Student: What is the target?

Tutor: A fungal 3-hydroxyacyl-CoA dehydrogenase NAD binding domain-containing protein, from leotiomyceta, possibly just one domain of it. The site spans two helical stretches and nearby loops. Every structure and binding effect discussed here is inferred by computation, not observed.

Student: The target sequence is: MSMIKTVGIVGTGVIGASWTGLFLARGLRVVVSDPASGSGQKLDKYLKTIWPDLKKIGLAPGASLDNYQFVGASLKDHYSKVDFVQEVSLTVSIF

The starting binder, a nanobody, is: QVQLVESGGGLVQPGGSLRLSCAASGSISSLNVRGWYRQAPGKQRELVAHIAGGLSPDYADSVKGRFTISRDNAKNTVYLQMNSLKPEDTAVYYCNEQSILDALLSNLGRKAYGSWGQGTQVTVSS

In silico complex, binder last:
């Protein structure tokens, strides 16, 4: 029986950061990459800002902001510990 | 109950510039995602850019390097600076405000969620 425990996220824009927050709230570990300069610092601040609101909707056992790791530009060296990669797409069709 | 008011649209020559503004009335949430969408005649409404908190903005590939989204928190206003405009940028531009959950649902191809402005026409024509 396979259970997802660690998720890889590529990209720290609005969508990627939002997925990171939601997966953390569900008690998962999250490994995050983004090649853009300063993206790790921006992500950390954003997650701290939204965490109180995520608490209001409910946290899974073991959920913590300490469960994410920003690994720099690529997930390449971390694939062995990641169960699932969530890719981020900006294209949204509406209606 | 947020109300959004767009301004700054108009008629412009190819290669020209416009700056759109979206003023919001009502309270701002830290979960708030602010964005610009556009809809050309006969086309589906598409995301142009969005921004939240201090995160790097997201842009559609078709506008990267030409458009810049920015936010003035004191004025509760979001801007879209549009440079090097092309005829294919002709559309009604809508600003939008939604929660982070709603933004994820919108990105998955679901309904357009949140609050919307009435739209401002941008026409790029020689």

How do they meet?

Tutor: Numbering runs sequentially along each chain, not by an antibody scheme. In CDR1, S30 and L31 meet target D53, and V33 meets target V14. CDR2 covers target G13, V14, I15, A17, K42, Y46 and L90. CDR3 reaches target I15, S18, W19 and F95, while framework Q44 hydrogen-bonds to the target's tail. Each mutant is built on the incumbent, the best design so far, and compared with it.

Student: Does L55Y/L108Y/G109S make the binder attach better?

Tutor: No, it is predicted to attach less well, and the start remains the incumbent. In CDR2, L55 rests against target A17 and Y46; in CDR3, L108 only grazes target W19 and G109 has no regular partner. The mutant finds no reliable pose. The tyrosines may be too bulky, but the replacements cannot be separated.

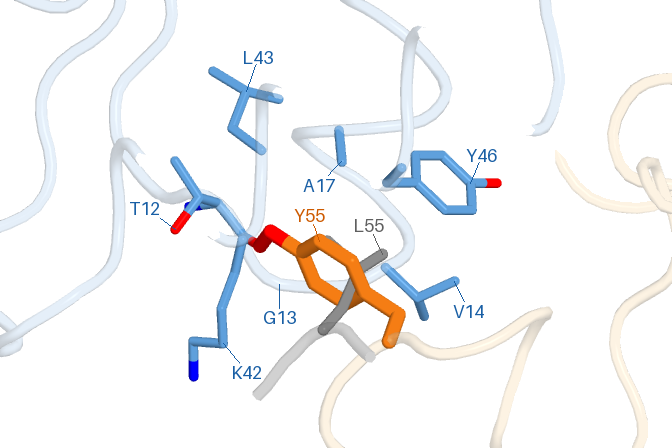
L55Y, with the old side chain gray, the new one orange, and target residues including A17 and Y46 blue. These views use one predicted model apiece and draw its polar contacts as dashes; the text counts only contacts that most of the models share.

Student: Judge A52L/L55F: does binding drop?

Tutor: Yes, predicted binding drops. CDR2's small A52 lies against target V14, near the binder's L55. Enlarging both leaves the placement uncertain, perhaps through crowding.

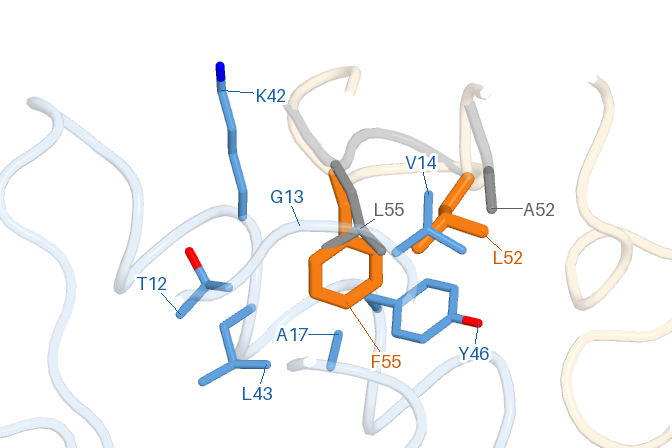
A52L/L55F laid onto the earlier pose, near target V14, A17 and Y46.

Student: Does L101Y outperform the incumbent?

Tutor: It does in the prediction, and it becomes the incumbent. CDR3's L101 has no lasting contact, whereas tyrosine reaches target L22 and I57. This lone replacement earns the credit, probably because its longer, flat ring covers exposed hydrophobic side chains.

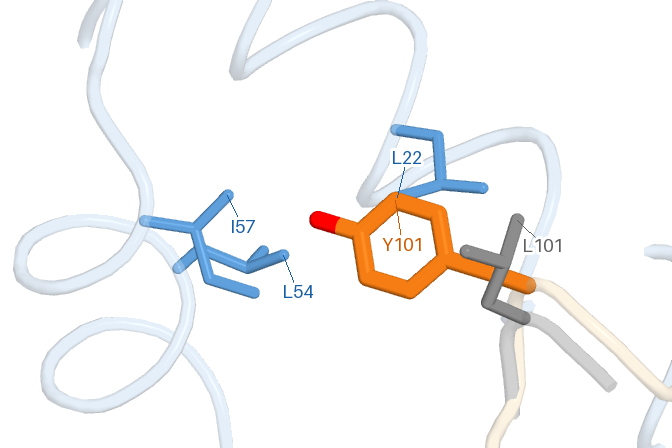
L101Y beside target L22, L54 and I57.

Student: What would you anticipate from L31V/Y101E/A112I?

Tutor: A predicted decline. The shorter V31 trades target I50, D53 and L54 for T49, and the binder's S30 loses its hydrogen bond to target D53. E101 keeps target I57 but loses L22, plausibly because a carboxylate suits that oily patch poorly. New contacts, including CDR3's I112 with target I94, do not compensate.

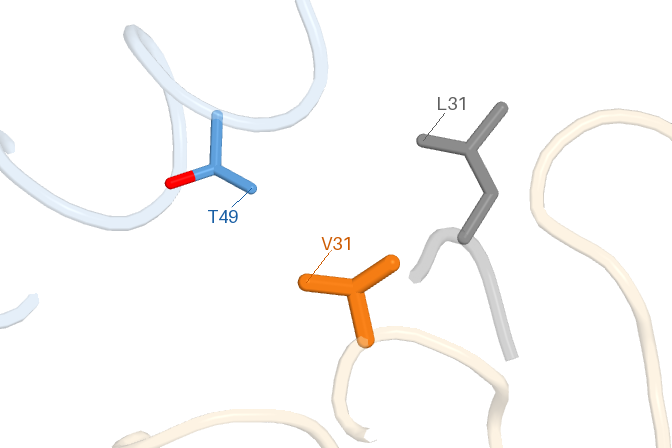
L31V near target T49, with the old binder laid onto the new pose.

Student: Is D58V/L104F likely to strengthen binding?

Tutor: No, it probably weakens it greatly, and no convincing pose emerges. CDR2's D58 hydrogen-bonds to the backbone of target V14, which a valine side chain cannot do. CDR3's L104 nestles among target I15, S18, W19 and L22, where a rigid ring may not fit. Either could be responsible.

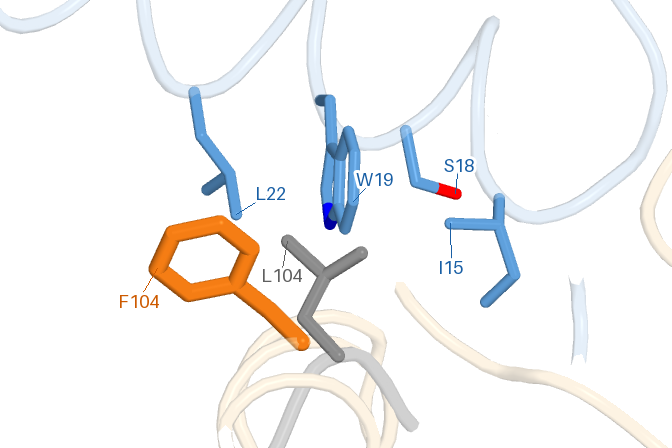
L104F among target I15, S18, W19 and L22.

Student: Does S30L/H50L impair binding?

Tutor: Yes, binding is predicted to suffer. L30 cannot make serine's hydrogen bond to target D53 and finds no substitute. In CDR2, L50 keeps histidine's contacts with target V14 and I15 but loses L90, and the binder's L31 slips off target L54. The added hydrophobicity buys no new contact.

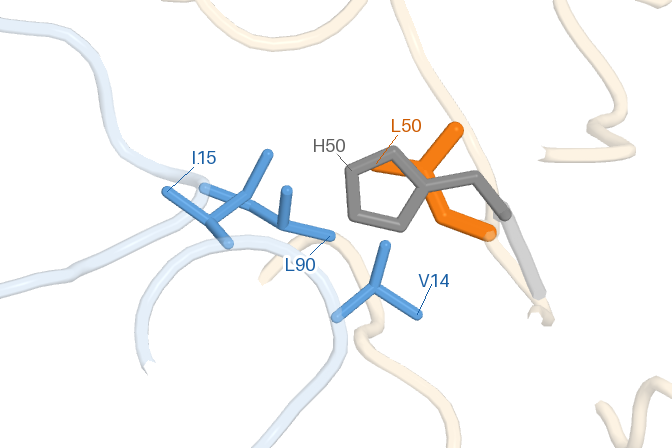
H50L near target V14, I15 and L90.

Student: With S30M/L31Y, does the binder attach better?

Tutor: No, it is expected to attach far less well, with no dependable placement. Methionine removes the hydroxyl that bonds to target D53, and tyrosine may overfill the spot leucine occupies against target I50, D53 and L54.

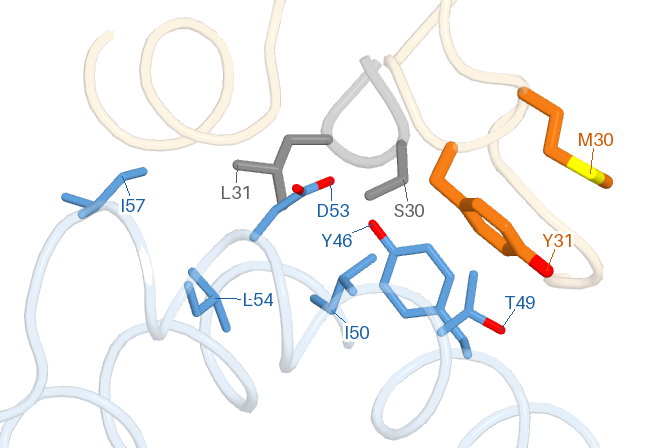
S30M/L31Y laid onto the earlier pose, near target I50, D53 and L54.

Student: Does binding drop with A103L/N107T?

Tutor: No, computed binding climbs, and both CDR3 replacements are carried forward. A103 only brushes target I15, while leucine settles against it. T107 gives up asparagine's contact with target I15 and its hydrogen bond to the S89 backbone, meeting W19 and V92 instead. Binder H50 and L104 also release target I15. Better hydrophobic fit may outweigh those losses, though neither replacement is tested alone.

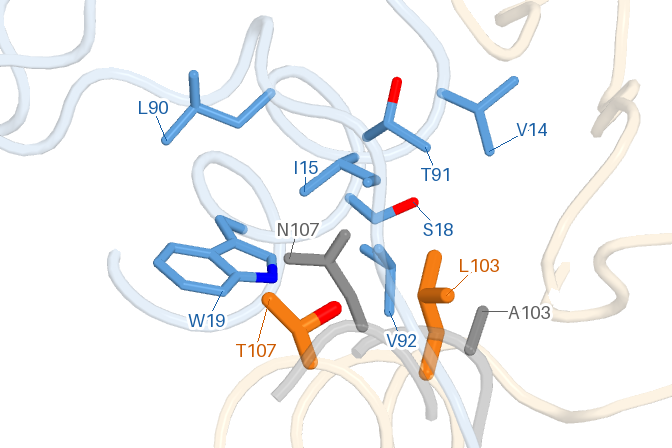
A103L/N107T near target I15, W19 and V92.

Student: Is it fair to say H50E/S56W outperforms the incumbent?

Tutor: No, it underperforms in the model. E50 still touches target V14, but puts a charge beside a nonpolar side chain, which may be costly. In CDR2, W56 leans on target K42 where serine made a hydrogen bond. The binder's G54 backbone gains a bond to that lysine, without rescuing the mutant.

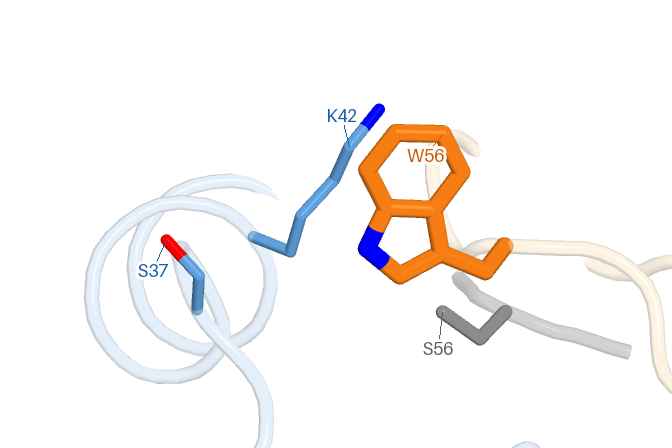
S56W near target S37 and K42.

Student: What outcome would you expect from L55R/Y101Q/R110K?

Tutor: A large predicted decline, with no settled pose. Binder L55 lies against target A17 and Y46, and Y101 now covers target L22, L54 and I57. Putting charged or polar side chains at both probably sacrifices hydrophobic burial. CDR3's R110 only skims the target's tail, so it seems a less likely cause.

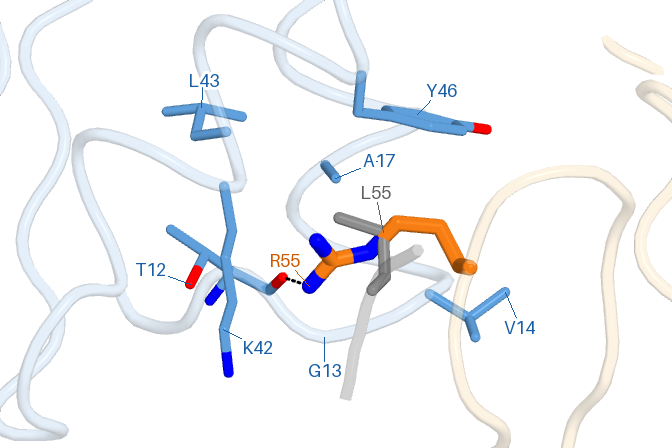
L55R near target V14, A17, K42 and Y46.

Student: Is S30L/Y101D likely to strengthen binding?

Tutor: No, it probably weakens it sharply, and the placement becomes uncertain. Leucine removes the side-chain hydrogen bond to target D53, while a short, charged aspartate is a poor substitute for the ring covering target L22, L54 and I57.

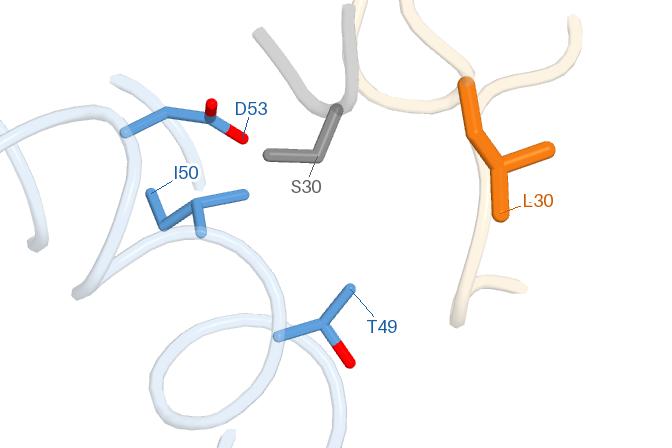
S30L near target T49, I50 and D53.

Student: Does G54L/L55A/Y101Q impair binding?

Tutor: Yes, severely, according to the prediction, which offers no trustworthy pose. CDR2's G54 is only just in reach of target K42, and leucine adds bulk there. Alanine and glutamine meanwhile strip hydrophobic surface from positions facing target Y46 and I57 respectively, which could be enough to explain it.

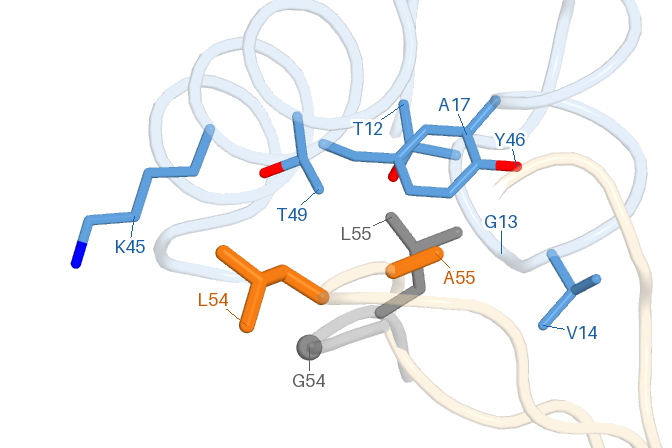
G54L/L55A near target A17, K45 and Y46.

Student: Does S56P/L103I/S106D make the binder attach better?

Tutor: No, it is modelled as attaching less well. P56 touches target K42 without serine's hydrogen bond, I103 meets target I15 as leucine does, and CDR3 position 106 stays unengaged. These contacts do not clearly explain the decline.

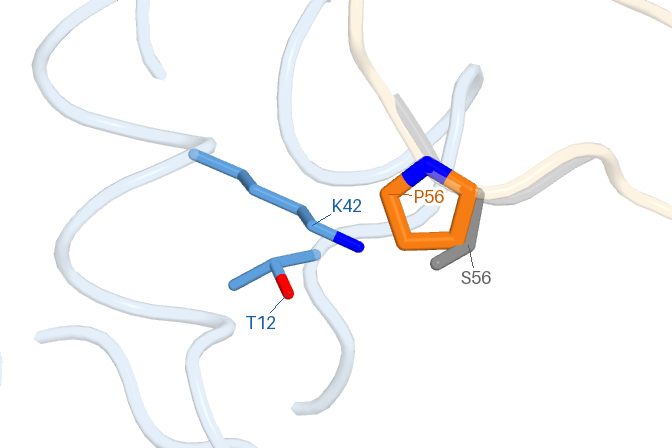
S56P near target T12 and K42.

Student: Judge S29D/L55S/S106V: does binding drop?

Tutor: Yes, it is predicted to drop steeply. CDR1's S29 sits at the fringe of target D53, so aspartate brings like charges together. S55 keeps target Y46 but loses A17. Repulsion and reduced burial probably outweigh the gains, which include V106 reaching target V92.

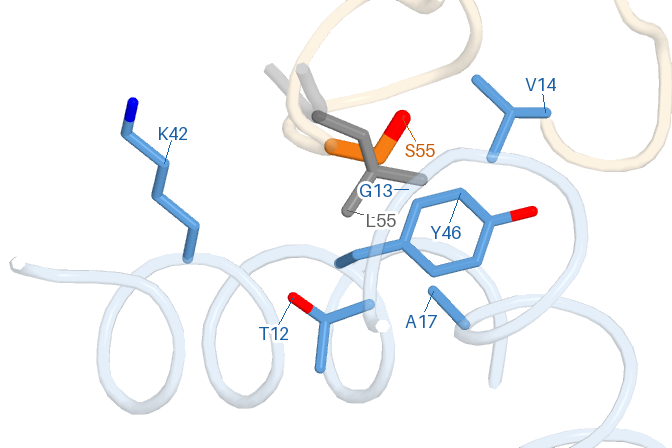
L55S near target V14, A17 and Y46.

Student: Does L31A/Y59K outperform the incumbent?

Tutor: No, it falls far short in the prediction. A31 keeps target I50 but loses D53 and L54, and neighbouring S30 loses its hydrogen bonds to target D53. CDR2's K59 merely grazes target L90, where tyrosine has no partner. CDR2 gains contacts elsewhere, so a loosened CDR1 is the plausible cause.

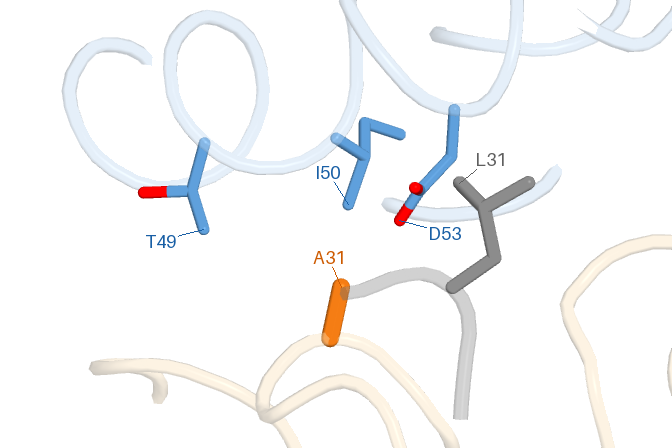
L31A near target T49, I50 and D53, with the old binder laid onto the new pose.

Student: What would you anticipate from G53L/S56P?

Tutor: A predicted improvement, making this the incumbent. The binder's new L53 lightly touches target Y46, and P56 again swaps a hydrogen bond for contact with target K42. Binder H50 regains target I15 and L55 adds V14, though S30 loses its backbone bond to target D53. Removing a glycine and adding a proline may steady CDR2. S56P also appears in a losing mutant, so its effect may depend on its companions.

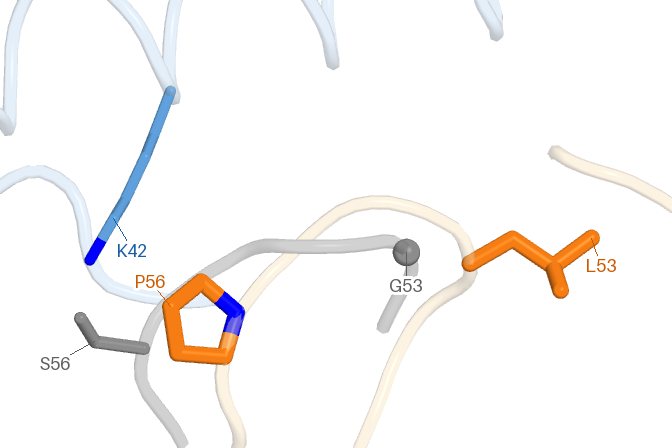
G53L/S56P with target K42.

Student: Is Y59H/L104P/R110N likely to strengthen binding?

Tutor: No, it probably weakens it considerably. P104 keeps target W19 but loses L22, and binder L103 leaves target I15, suggesting that proline distorts CDR3. N110 loses arginine's hydrogen bond to the target S93 backbone, while H59 only brushes target L90. New framework contacts with target I94 do not compensate.

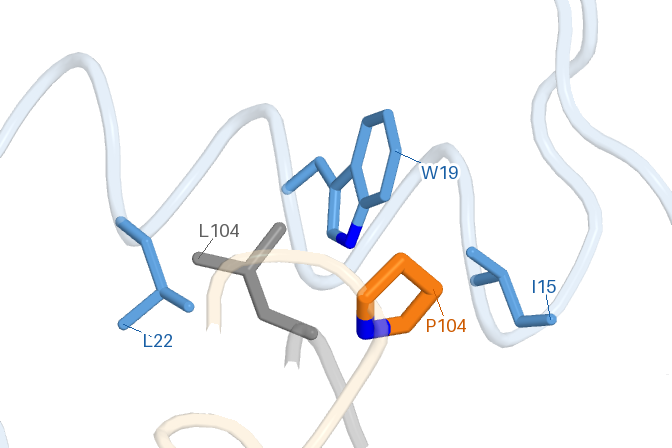
L104P near target I15, W19 and L22.

Student: Does G54P/I100N/L103M impair binding?

Tutor: No, it improves predicted binding, and all three are kept. The pose shifts. Where glycine makes only glancing contact, P54 rests against target K42, K45 and Y46. In CDR3, N100 leaves isoleucine's partners, target S18 and L22, to hydrogen-bond with Y46 and touch I50. M103 spans target V14 as well as I15, and Y101 gains target D53 and K56. Binder S30 and L31 lose contacts, so CDR2 and CDR3 seem to take over, although no single replacement can be credited.

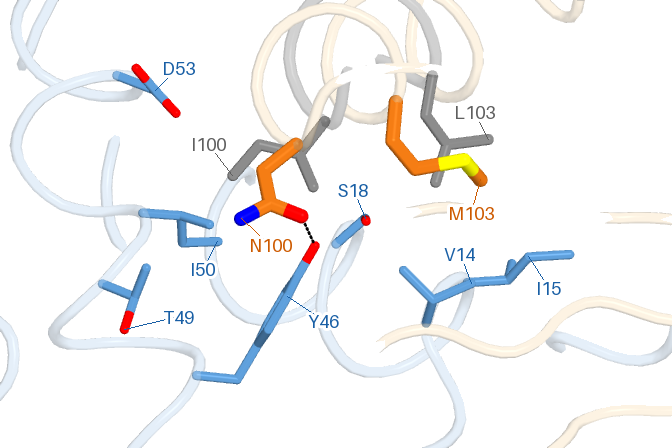
I100N/L103M near target V14, I15, Y46 and I50, with the old binder laid onto the new pose.

Student: Which design is best overall?

Tutor: That last mutant, which differs from the start by G53L/G54P/S56P/I100N/L101Y/A103M/N107T. It is predicted to bind far better than the start, with a confidently modelled interface.

Its sequence is: QVQLVESGGGLVQPGGSLRLSCAASGSISSLNVRGWYRQAPGKQRELVAHIALPLPPDYADSVKGRFTISRDNAKNTVYLQMNSLKPEDTAVYYCNEQSNYDMLLSTLGRKAYGSWGQGTQVTVSS

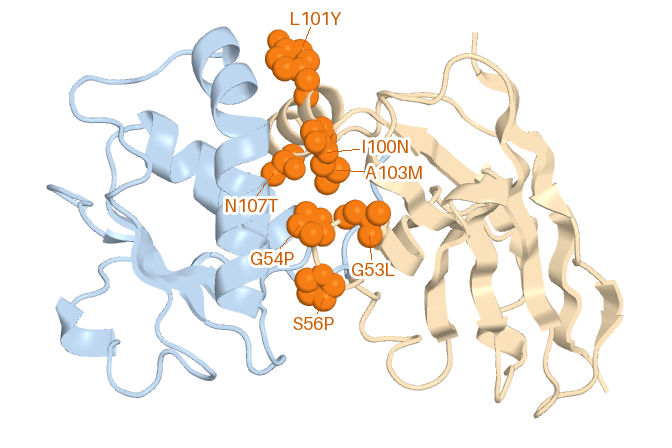
The final complex, with the target pale blue, the binder pale orange and side chains that differ from the start as orange spheres.

Student: So what does this target want from a binder?

Tutor: The predictions favor hydrophobic cover of its helices, mainly by CDR2 and CDR3. In CDR2, they favor leucine at 55, among target G13, V14, A17, K42 and Y46, with prolines on either side. Binder V33, H50, A52 and M103 surround target V14, with D58 beside target G13.

In CDR3, they favor tyrosine at 101, ending up against target D53, K56 and I57, and leucine at 104, against target S18, L22, L54 and I57. Small T107 meets target W19, L105 and L108 extend the hydrophobic cover, and N100 supplies a hydrogen bond to target Y46.

They disfavor aromatic, small or charged substitutes at binder 55, acids or glutamine at 101, phenylalanine or proline at 104, and an acid near target D53. Changing binder S30 or L31 also fares badly in the earlier pose, though neither carries the final interface. Only L101Y is tested alone, so the other preferences are inferences from replacements made together.